# Antibody Fv mutations at a basic and aromatic site on a DUF3168 protein

A surface that mixes flexible, positively charged side chains with exposed aromatic rings poses two demands. A binder must cover the rings closely, yet compensate any charged or polar groups that it strips of water. The DUF3168 domain-containing protein from Bacteroidales presented such a site, spread over helices, strands and loops. All structures and binding outcomes described here were computational predictions, and none was measured experimentally.

Target sequence (possibly one domain of the protein): MITSSDAGIIVYNDCKAFGLPLYRSWSFPKKKVDTERVVVLSKRQTSDTYWNRGFIEVNFCVPDYKQNANLKRLNELERLAVEALDSVGYYKGSWYQYSVESHGIEEDTDLNCHFVNVKLLFEVLNIN

Starting Fv: VH: QITLKESGPTLVKPTQTLTLTCTVSGFSLTYEAVHWIRQPPGKALEWLGVIVNNGETDYNAAFMSRLTITKDNSKNQVVLTMNNMDPVDTATYYCARQSEESDAFAYWGQGTLVTVSS VL: DIQMTQSPSSLSASVGDRVTITCKASQDIKNELAWYQQKPGKAPKLLIYDASTLQTGVPDRFSGSGYGTDFTFTISSLQPEDIATYFCQQGKWDPFTFGQGTKLEIK

Modelled complex:
């Protein structure tokens, strides 16, 4: 059975391909952002008869440039993320799939950064 | 089941170095961060620092000059080292992990009381 | 550092009473506030995260509300097993900081 933690691990490992500093879970520095980074966050799963469903968020954080969003880089990362973050696989005895549910650029004024938020719908086949 | 357990000395003399080990089970240090938090008797909890899954550390500025957190992923161990202990550092020391869905601390060790006195 | 101020510092109530505890942050923390229960000699137990979301396995008599700087924790009908110290924690700003606690007793 794939748990919400397992789903986060699957997405985390897939995110290694972006070649950026990569963080798993909610434990990441709460300081002003001075480098690009990727954060993979799990959300609570819900289930029905045949599928467990949950969301995994992937945030591509880019430091502000001259106190403004680095929109060129953010748009580049958004495009790369949407193209790359779609998968079907098998893990710990269960089939899974995930795809992009939503994406967009958000500001964190407190950390002087903007980030691409990519929300993934993660689905696990329930086996009777 | 997710568990954390603190181990180490319970009595330390002033100026000595404290070393505590947090042994974890039910999750992998390759993928999850572990925090150290202490509670002086009768006082509020104090966050000390974190070692994140990729090995980066972040320390509370109040302690960073004398605090080091390290880990060994293969041994499921996170180690707190705190130099130059003082009687005001007497506290129960916890290791803790955040929940899967938030930055709140869902998983705590039982804690270990460390007394600093002559 | 963000100061977390709880009120009251102690509270005495009867079984079945509605209990309310407040927590005030010295800066805007949005919804990044958690509530914990701690019994003597035990580690804290997470009850509520993100100001109002109930942790899995926690009875629904516990609730929380608030946004920004002012937060409220409520026990709708006090039970004997709810005797403990309760405290809040902000998770938005480094370092994480905790309230001093509210000691709850049954009269």
């Amino acid at each position: 059975m794939i748990t919400s933690s397992d789903a986060g691990i699957i997405v985390y490992n897939d995110c290694k391909a972006f070649g950026l500093p990569l963080y798993r879970s909610w434990s990441f520095p709460k300081k002003k952002v001075d480098t690009e980074r990727v954060v993979v966050l799990s959300k609570r799963q819900t289930s029905d008869t045949y599928w467990n469903r949950g969301f995994i968020e992937v945030n591509f954080c880019v430091p502000d440039y001259k106190q403004n969003a680095n929109l060129k880089r953010l748009n580049e990362l958004e495009r790369l993320a949407v193209e790359a973050l779609d998968s079907v696989g098998y893990y710990k005895g269960s089939w899974y799939q995930y795809s992009v549910e939503s994406h967009g650029i958000e500001e964190d004024t407190d950390l002087n950064c903007h980030f691409v938020n990519v929300k993934l719908l993660f689905e696990v086949l329930n086996i009777n | 089941q997710i568990t954390l357990k603190e181990s180490g000395p319970t009595l330390v003399k002033p100026t000595q170095t404290l070393t505590l080990t947090c042994t974890v089970s039910g999750f992998s240090l390759t993928y999850e961060a572990v925090h150290w938090i202490r509670q002086p008797p009768g006082k509020a909890l104090e966050w000390l620092g974190v070692i994140v899954n990729n090995g980066e550390t972040d320390y509370n500025a109040a302690f960073m000059s004398r605090l080091t957190i390290t880990k060994d992923n293969s041994k499921n161990q996170v180690v707190l080292t705190m130099n130059n202990m003082d009687p005001v550092d007497t506290a129960t020391y916890y290791c803790a992990r955040q929940s899967e869905e938030s930055d709140a601390f869902a998983y705590w060790g039982q804690g270990t009381l460390v007394t600093v006195s002559s | 550092d963000i100061q977390m101020t709880q009120s009251p510092s102690s509270l005495s109530a009867s079984v079945g009473d509605r209990v309310t505890i407040t927590c005030k942050a010295s800066q805007d923390i949005k919804n990044e506030l958690a509530w914990y229960q701690q019994k003597p000699g035990k580690a804290p137990k997470l009850l509520i995260y993100d100001a109002s979301t109930l942790q899995t396995g926690v009875p629904d008599r516990f609730s929380g509300s608030g946004y920004g700087t002012d937060f409220t924790f409520t026990i709708s009908s006090l039970q004997p097993e709810d005797i403990a110290t309760y405290f809040c924690q902000q998770g938005k700003w480094d370092p994480f900081t905790f309230g001093q606690g509210t000691k709850l007793e049954i009269k």

Residues were numbered sequentially along each chain, not by an antibody convention. In the starting model, heavy-chain loops met target I9, Y12 and N13 and the segment from Y23 to S27, while light-chain loops engaged target K30 and D110. Each mutant was built from and compared with the reference, meaning the best design up to that point.

## Light-chain T53→K

Light-chain T53, in CDR-L2, only grazed target R44. Replacing it with lysine left predicted binding about the same, and the starting design remained the reference. The lysine made no persistent contact with the target, so it probably had room to keep its charge away from the arginine.

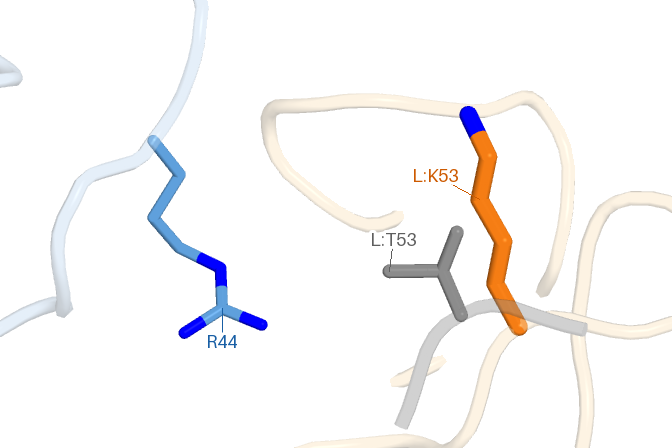
Light-chain T53→K is shown near target R44, with the old side chain in gray, the new one in orange and the target residue in blue. Dashes in these pictures mark polar contacts in a single prediction; some don't hold up in repeat predictions, and the text doesn't count them.

## Heavy-chain V52→E

Heavy-chain V52, in CDR-H2, rested against target Y23 and S27. Glutamate was predicted to make little difference to binding and was not retained. It kept both contacts and added a hydrogen bond to target S27, while heavy-chain A33 lost its contact with that serine. The gain and loss may have offset each other.

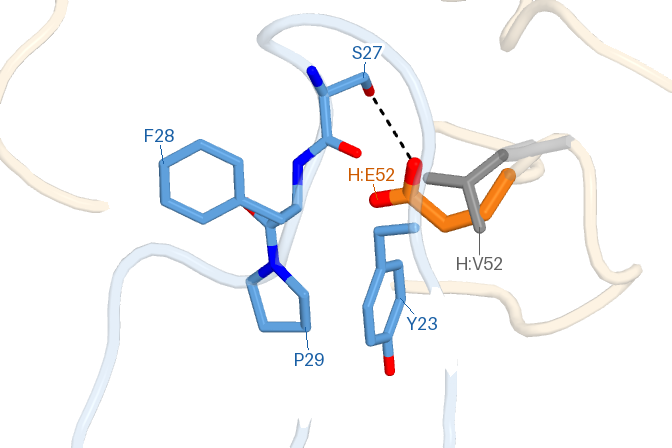
Heavy-chain V52→E is shown with target Y23, S27, F28 and P29.

## Heavy-chain E32→D

Heavy-chain E32, in CDR-H1, formed a salt bridge with target R24. Shortening it to aspartate was predicted to boost binding, and this mutant became the reference.

The salt bridge survived, and target R24 gained a hydrogen bond from the heavy-chain Y31 backbone and a further salt bridge with heavy-chain E100. It also came near the like charge of heavy-chain R97. The shorter acid plausibly let the neighbouring loops settle around the target arginine, outweighing that repulsion.

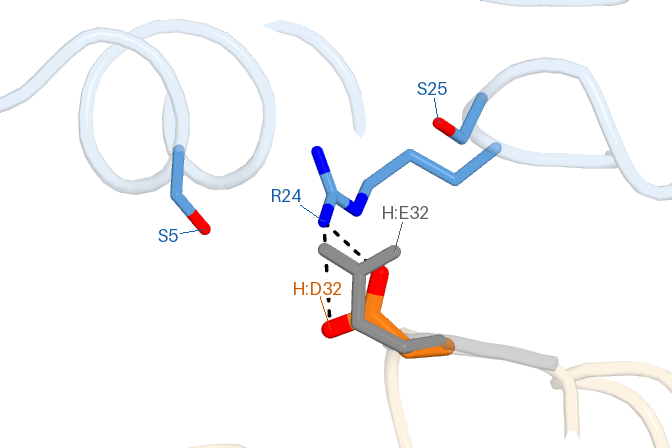
Heavy-chain E32→D is shown with target S5, R24 and S25.

## Heavy-chain V52→E in the D32 background

Glutamate was again substituted for heavy-chain V52, which still touched target Y23 and S27. Predicted binding was essentially unchanged, and the reference stood. The glutamate kept those contacts and hydrogen-bonded to target S27, while light-chain D94 gained hydrogen bonds to the backbone of target K30. The added bonds may only have repaid the cost of removing water from these polar groups.

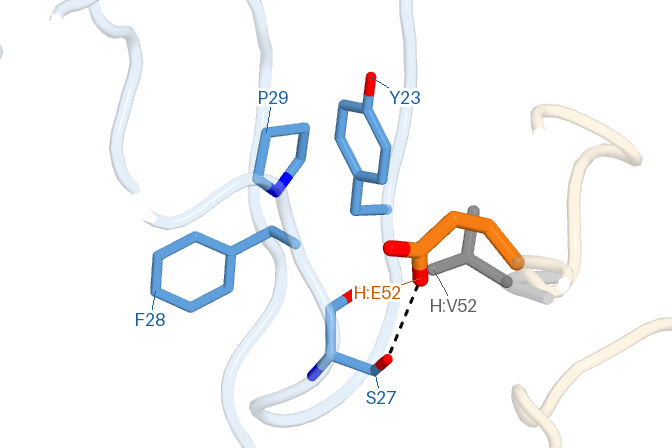
Heavy-chain V52→E is shown beside target Y23, S27, F28 and P29.

## Heavy-chain V52→L

The same valine, lying against target Y23 and S27, was enlarged to leucine. No appreciable change in binding was predicted, so valine stayed. Leucine extended the contact to target P29, and light-chain W93 reached target L111. Since valine, glutamate and leucine fared alike, this position appeared tolerant of both extra size and charge.

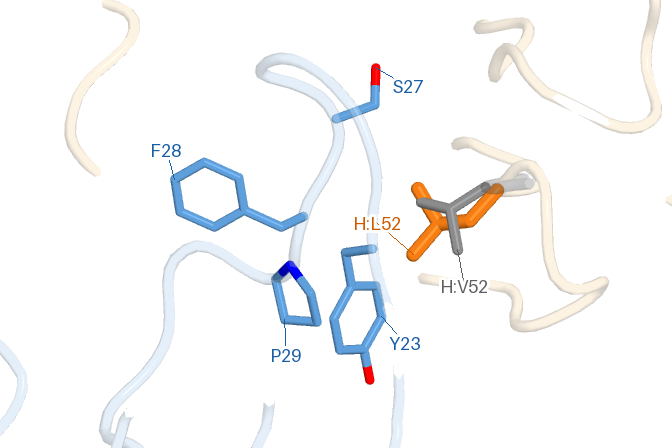
Heavy-chain V52→L is shown with target Y23, S27, F28 and P29.

## Heavy-chain H35→N

Heavy-chain H35, in CDR-H1, was hydrogen-bonded to target S27. The asparagine mutant was predicted to bind about as well as the reference and was set aside. Asparagine had no lasting target contact, and heavy-chain Q98 also lost a hydrogen bond to target S27, while heavy-chain D103 gained close contact with target K30. These particular bonds to the serine therefore seemed dispensable or easily compensated.

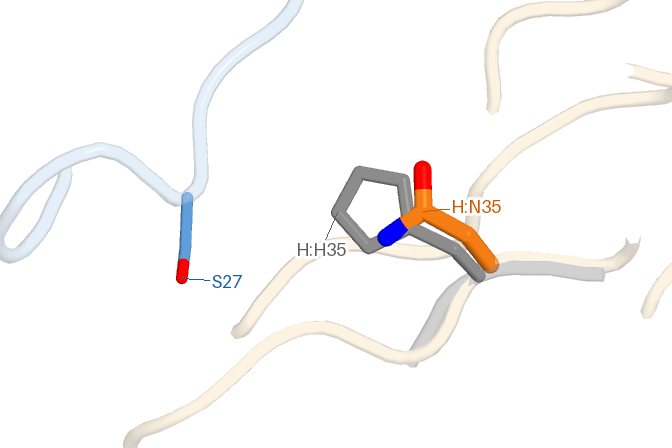
Heavy-chain H35→N is shown with target S27.

## Heavy-chain T30→F, Y31→R and E100→F

Three heavy-chain residues changed together. In CDR-H1, T30 brushed target Y12, while Y31 lay across target I9, Y12 and N13 and hydrogen-bonded to N13 and, through its backbone, R24. Heavy-chain E100, in CDR-H3, touched target S5 and S42, paired with R24 and hydrogen-bonded to W26 and S42.

The combination was predicted to diminish binding severely and was discarded. The Fv could not be placed reliably on the target, so no new contacts could be assigned. Loss of the tyrosine's fit or the glutamate's polar network could have been responsible, but the effects could not be separated.

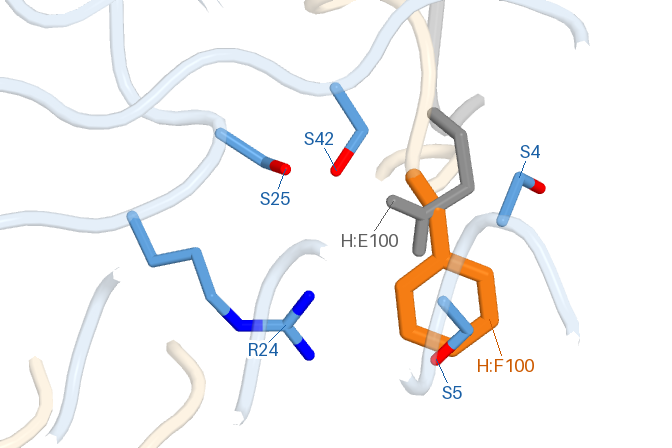
Heavy-chain E100→F is shown with target S4, S5, R24, S25 and S42.

## Heavy-chain D103→K

Heavy-chain D103, in CDR-H3, made a salt bridge with target K30. Reversing its charge was predicted to boost binding, and the lysine joined heavy-chain D32 in the reference.

The new side chain lay against target W26, although its charge was close to target K30. Heavy-chain N54 lost a hydrogen bond to the target L22 backbone, and light-chain F96 lost contact with target K30. Lysine can lay its methylene groups along an indole ring and interact with the ring's electrons through its charge, so the tryptophan contact may have been worth more than the salt bridge.

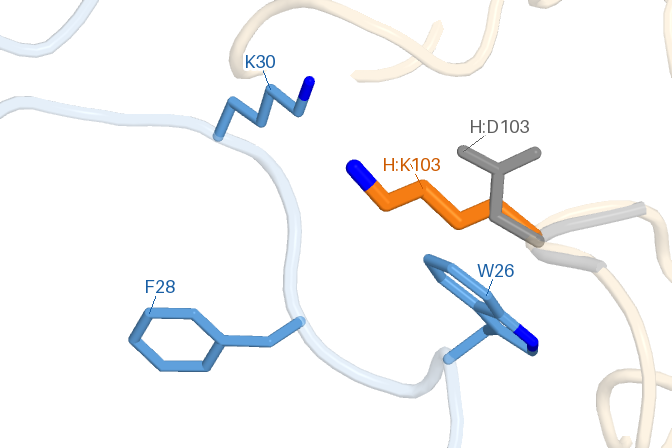
Heavy-chain D103→K is shown with target W26, F28 and K30.

## Light-chain L54→H

Light-chain L54, in CDR-L2, had only marginal contact with target R44. Histidine left predicted binding roughly where it was and was not carried forward. Its hydrogen bond to target R44 came from the backbone, which suggested that the side chain mattered little at this edge of the interface.

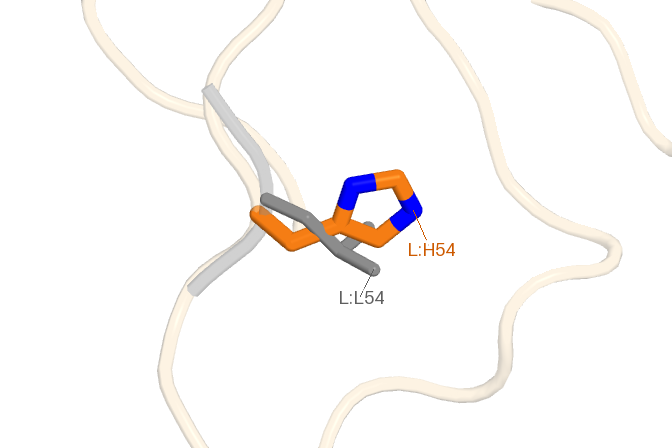
Light-chain L54→H is shown with no target residue close enough to be drawn.

## Heavy-chain R97→E

Heavy-chain R97, in CDR-H3, sat near the like charge of target R24. Exchanging it for glutamate was predicted to diminish binding, and arginine was kept. The glutamate removed the apparent repulsion and formed a salt bridge with target R44, so the contacts did not explain the result. An arginine at the base of CDR-H3 often supports the loop's shape and may have done so here.

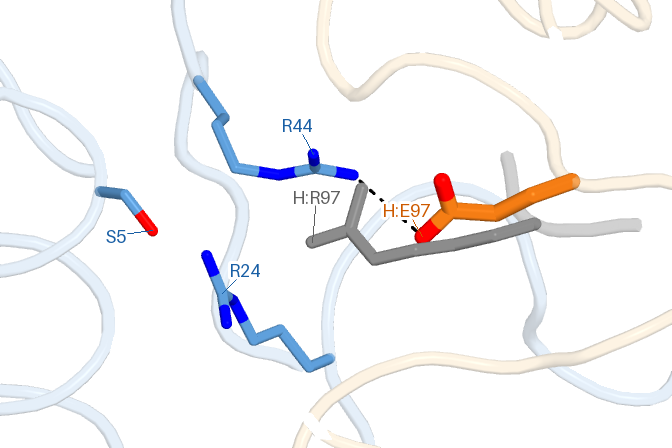
Heavy-chain R97→E is shown with target S5, R24 and R44.

## Heavy-chain Y31→A

Heavy-chain Y31 covered target I9, Y12 and N13 and hydrogen-bonded to the last of these. Truncation to alanine was predicted to diminish binding sharply, leaving the reference unchanged. No dependable bound arrangement emerged.

This single mutation implicated the tyrosine as an anchor, probably because its ring spanned the helix surface while also offering a polar group. Its loss might also have sufficed to impair the earlier mutant containing heavy-chain Y31→R.

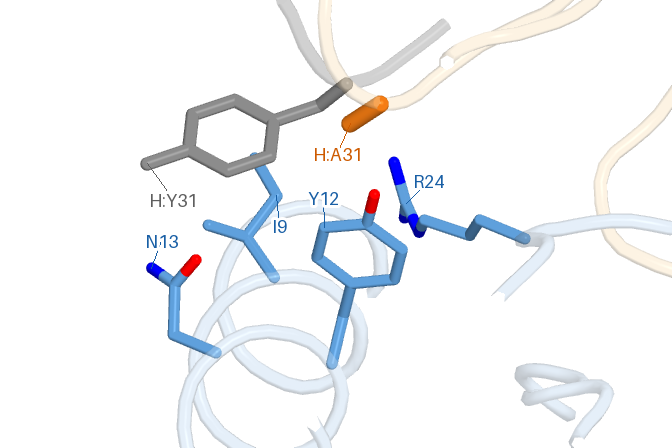
Heavy-chain Y31→A is shown with target I9, Y12, N13 and R24.

## Heavy-chain Q98→Y

Heavy-chain Q98, in CDR-H3, touched target S27 and hydrogen-bonded to the backbone of target W26 and S27. With tyrosine in its place, predicted binding was diminished, and the mutation was dropped.

The ring still touched the serine but made neither backbone bond. Nearby contacts rearranged: heavy-chain N53 switched from the backbone of target L22 to that of R24, and heavy-chain E100 lost its hydrogen bond to target S5. A slender amide probably suited this stretch of backbone better than a rigid ring.

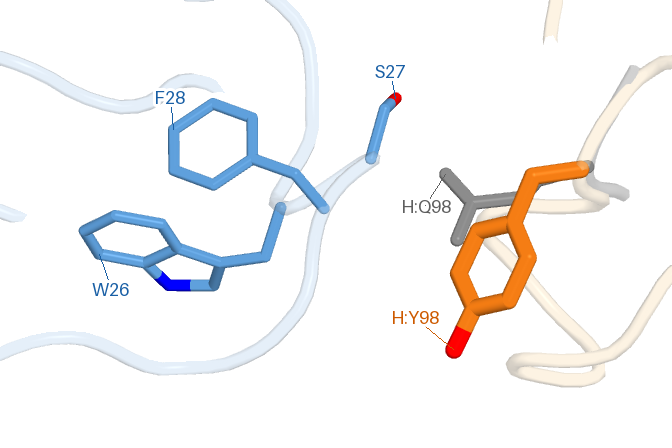
Heavy-chain Q98→Y is shown with target W26, S27 and F28.

## Heavy-chain Y31→D, E101→K and K103→V

Heavy-chain Y31 lay over target I9, Y12 and N13. In CDR-H3, heavy-chain E101 touched target K43, formed a salt bridge with R44 and bonded to W26 through its own backbone. Heavy-chain K103 rested on target W26, near K30.

Together, the mutations were predicted to diminish binding greatly, and none was kept. The complex was too uncertain for contacts to be read. The outcome matched the other mutants lacking the tyrosine, although placing lysine beside basic target residues or shortening the side chain against target W26 could also have contributed.

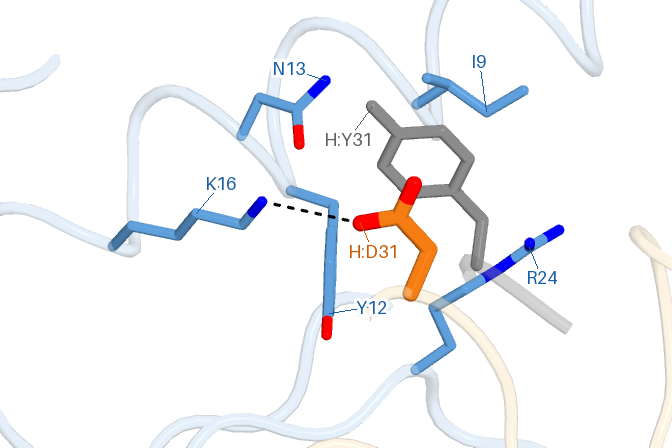
Heavy-chain Y31→D is shown with target I9, Y12, N13, K16 and R24.

## Heavy-chain T30→E with light-chain G91→L and D94→Y

Heavy-chain T30 only skimmed target Y12. In CDR-L3 of the reference, light-chain G91 had no consistent target contact, and light-chain D94 lightly touched target K30 and K31. This combination was predicted to boost binding and became the reference.

Heavy-chain E30 formed a salt bridge with target K16. Light-chain Y94 lay against target P29 and K30, making a backbone-to-backbone hydrogen bond with the lysine, which light-chain L91 merely grazed. The Fv also shifted on the target. Heavy-chain D32 traded its salt bridge with target R24 for contact and a hydrogen bond with W26, and heavy-chain R97 was no longer near target R24. Heavy-chain N54 regained its bond to the target L22 backbone, while heavy-chain E100 lost its bond to target S5.

The new charge pair, the aromatic contact and the shift were all plausible contributors, but no mutation was tested alone.

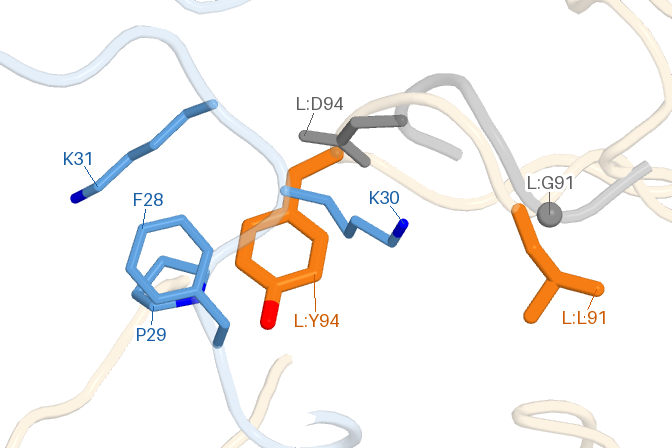
Light-chain D94→Y and G91→L are shown with target F28, P29, K30 and K31.

## The resulting Fv and the preferences of the site

The best design overall carried heavy-chain T30→E, E32→D and D103→K with light-chain G91→L and D94→Y. Together these were predicted to boost binding greatly over the starting Fv, and the interface was modelled with confidence.

Final Fv: VH: QITLKESGPTLVKPTQTLTLTCTVSGFSLEYDAVHWIRQPPGKALEWLGVIVNNGETDYNAAFMSRLTITKDNSKNQVVLTMNNMDPVDTATYYCARQSEESKAFAYWGQGTLVTVSS VL: DIQMTQSPSSLSASVGDRVTITCKASQDIKNELAWYQQKPGKAPKLLIYDASTLQTGVPDRFSGSGYGTDFTFTISSLQPEDIATYFCQQLKWYPFTFGQGTKLEIK

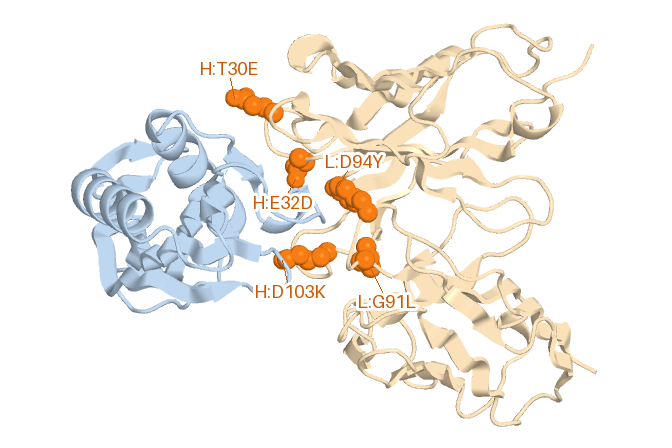
The whole final complex is shown with the target in pale blue, the Fv in pale orange and the side chains that differ from the start as orange spheres.

The predictions most clearly favored tyrosine at heavy-chain position 31, covering target I9, Y12 and N13. Single mutations also supported a short acid at heavy-chain position 32 and lysine at 103, both of which ended beside target W26. An acid at heavy-chain position 30 facing target K16, leucine at light-chain position 91 and tyrosine at light-chain position 94 against target P29 and K30 were favored as a set. Complementary charges completed the modelled interface: heavy-chain D58 met target K31, light-chain E32 met target K30, and light-chain K30 and K92 met target D110, although none of these was varied.

The substitutions tried at heavy-chain positions 35 and 52 and light-chain positions 53 and 54 offered no predicted benefit. The predictions argued against removing heavy-chain Y31, reversing the charge of heavy-chain R97 or replacing the amide of heavy-chain Q98 with a bulky ring. Overall, they favored a binder that closely covered the target's aromatic patches, and an added salt bridge was not by itself a reliable sign of improvement.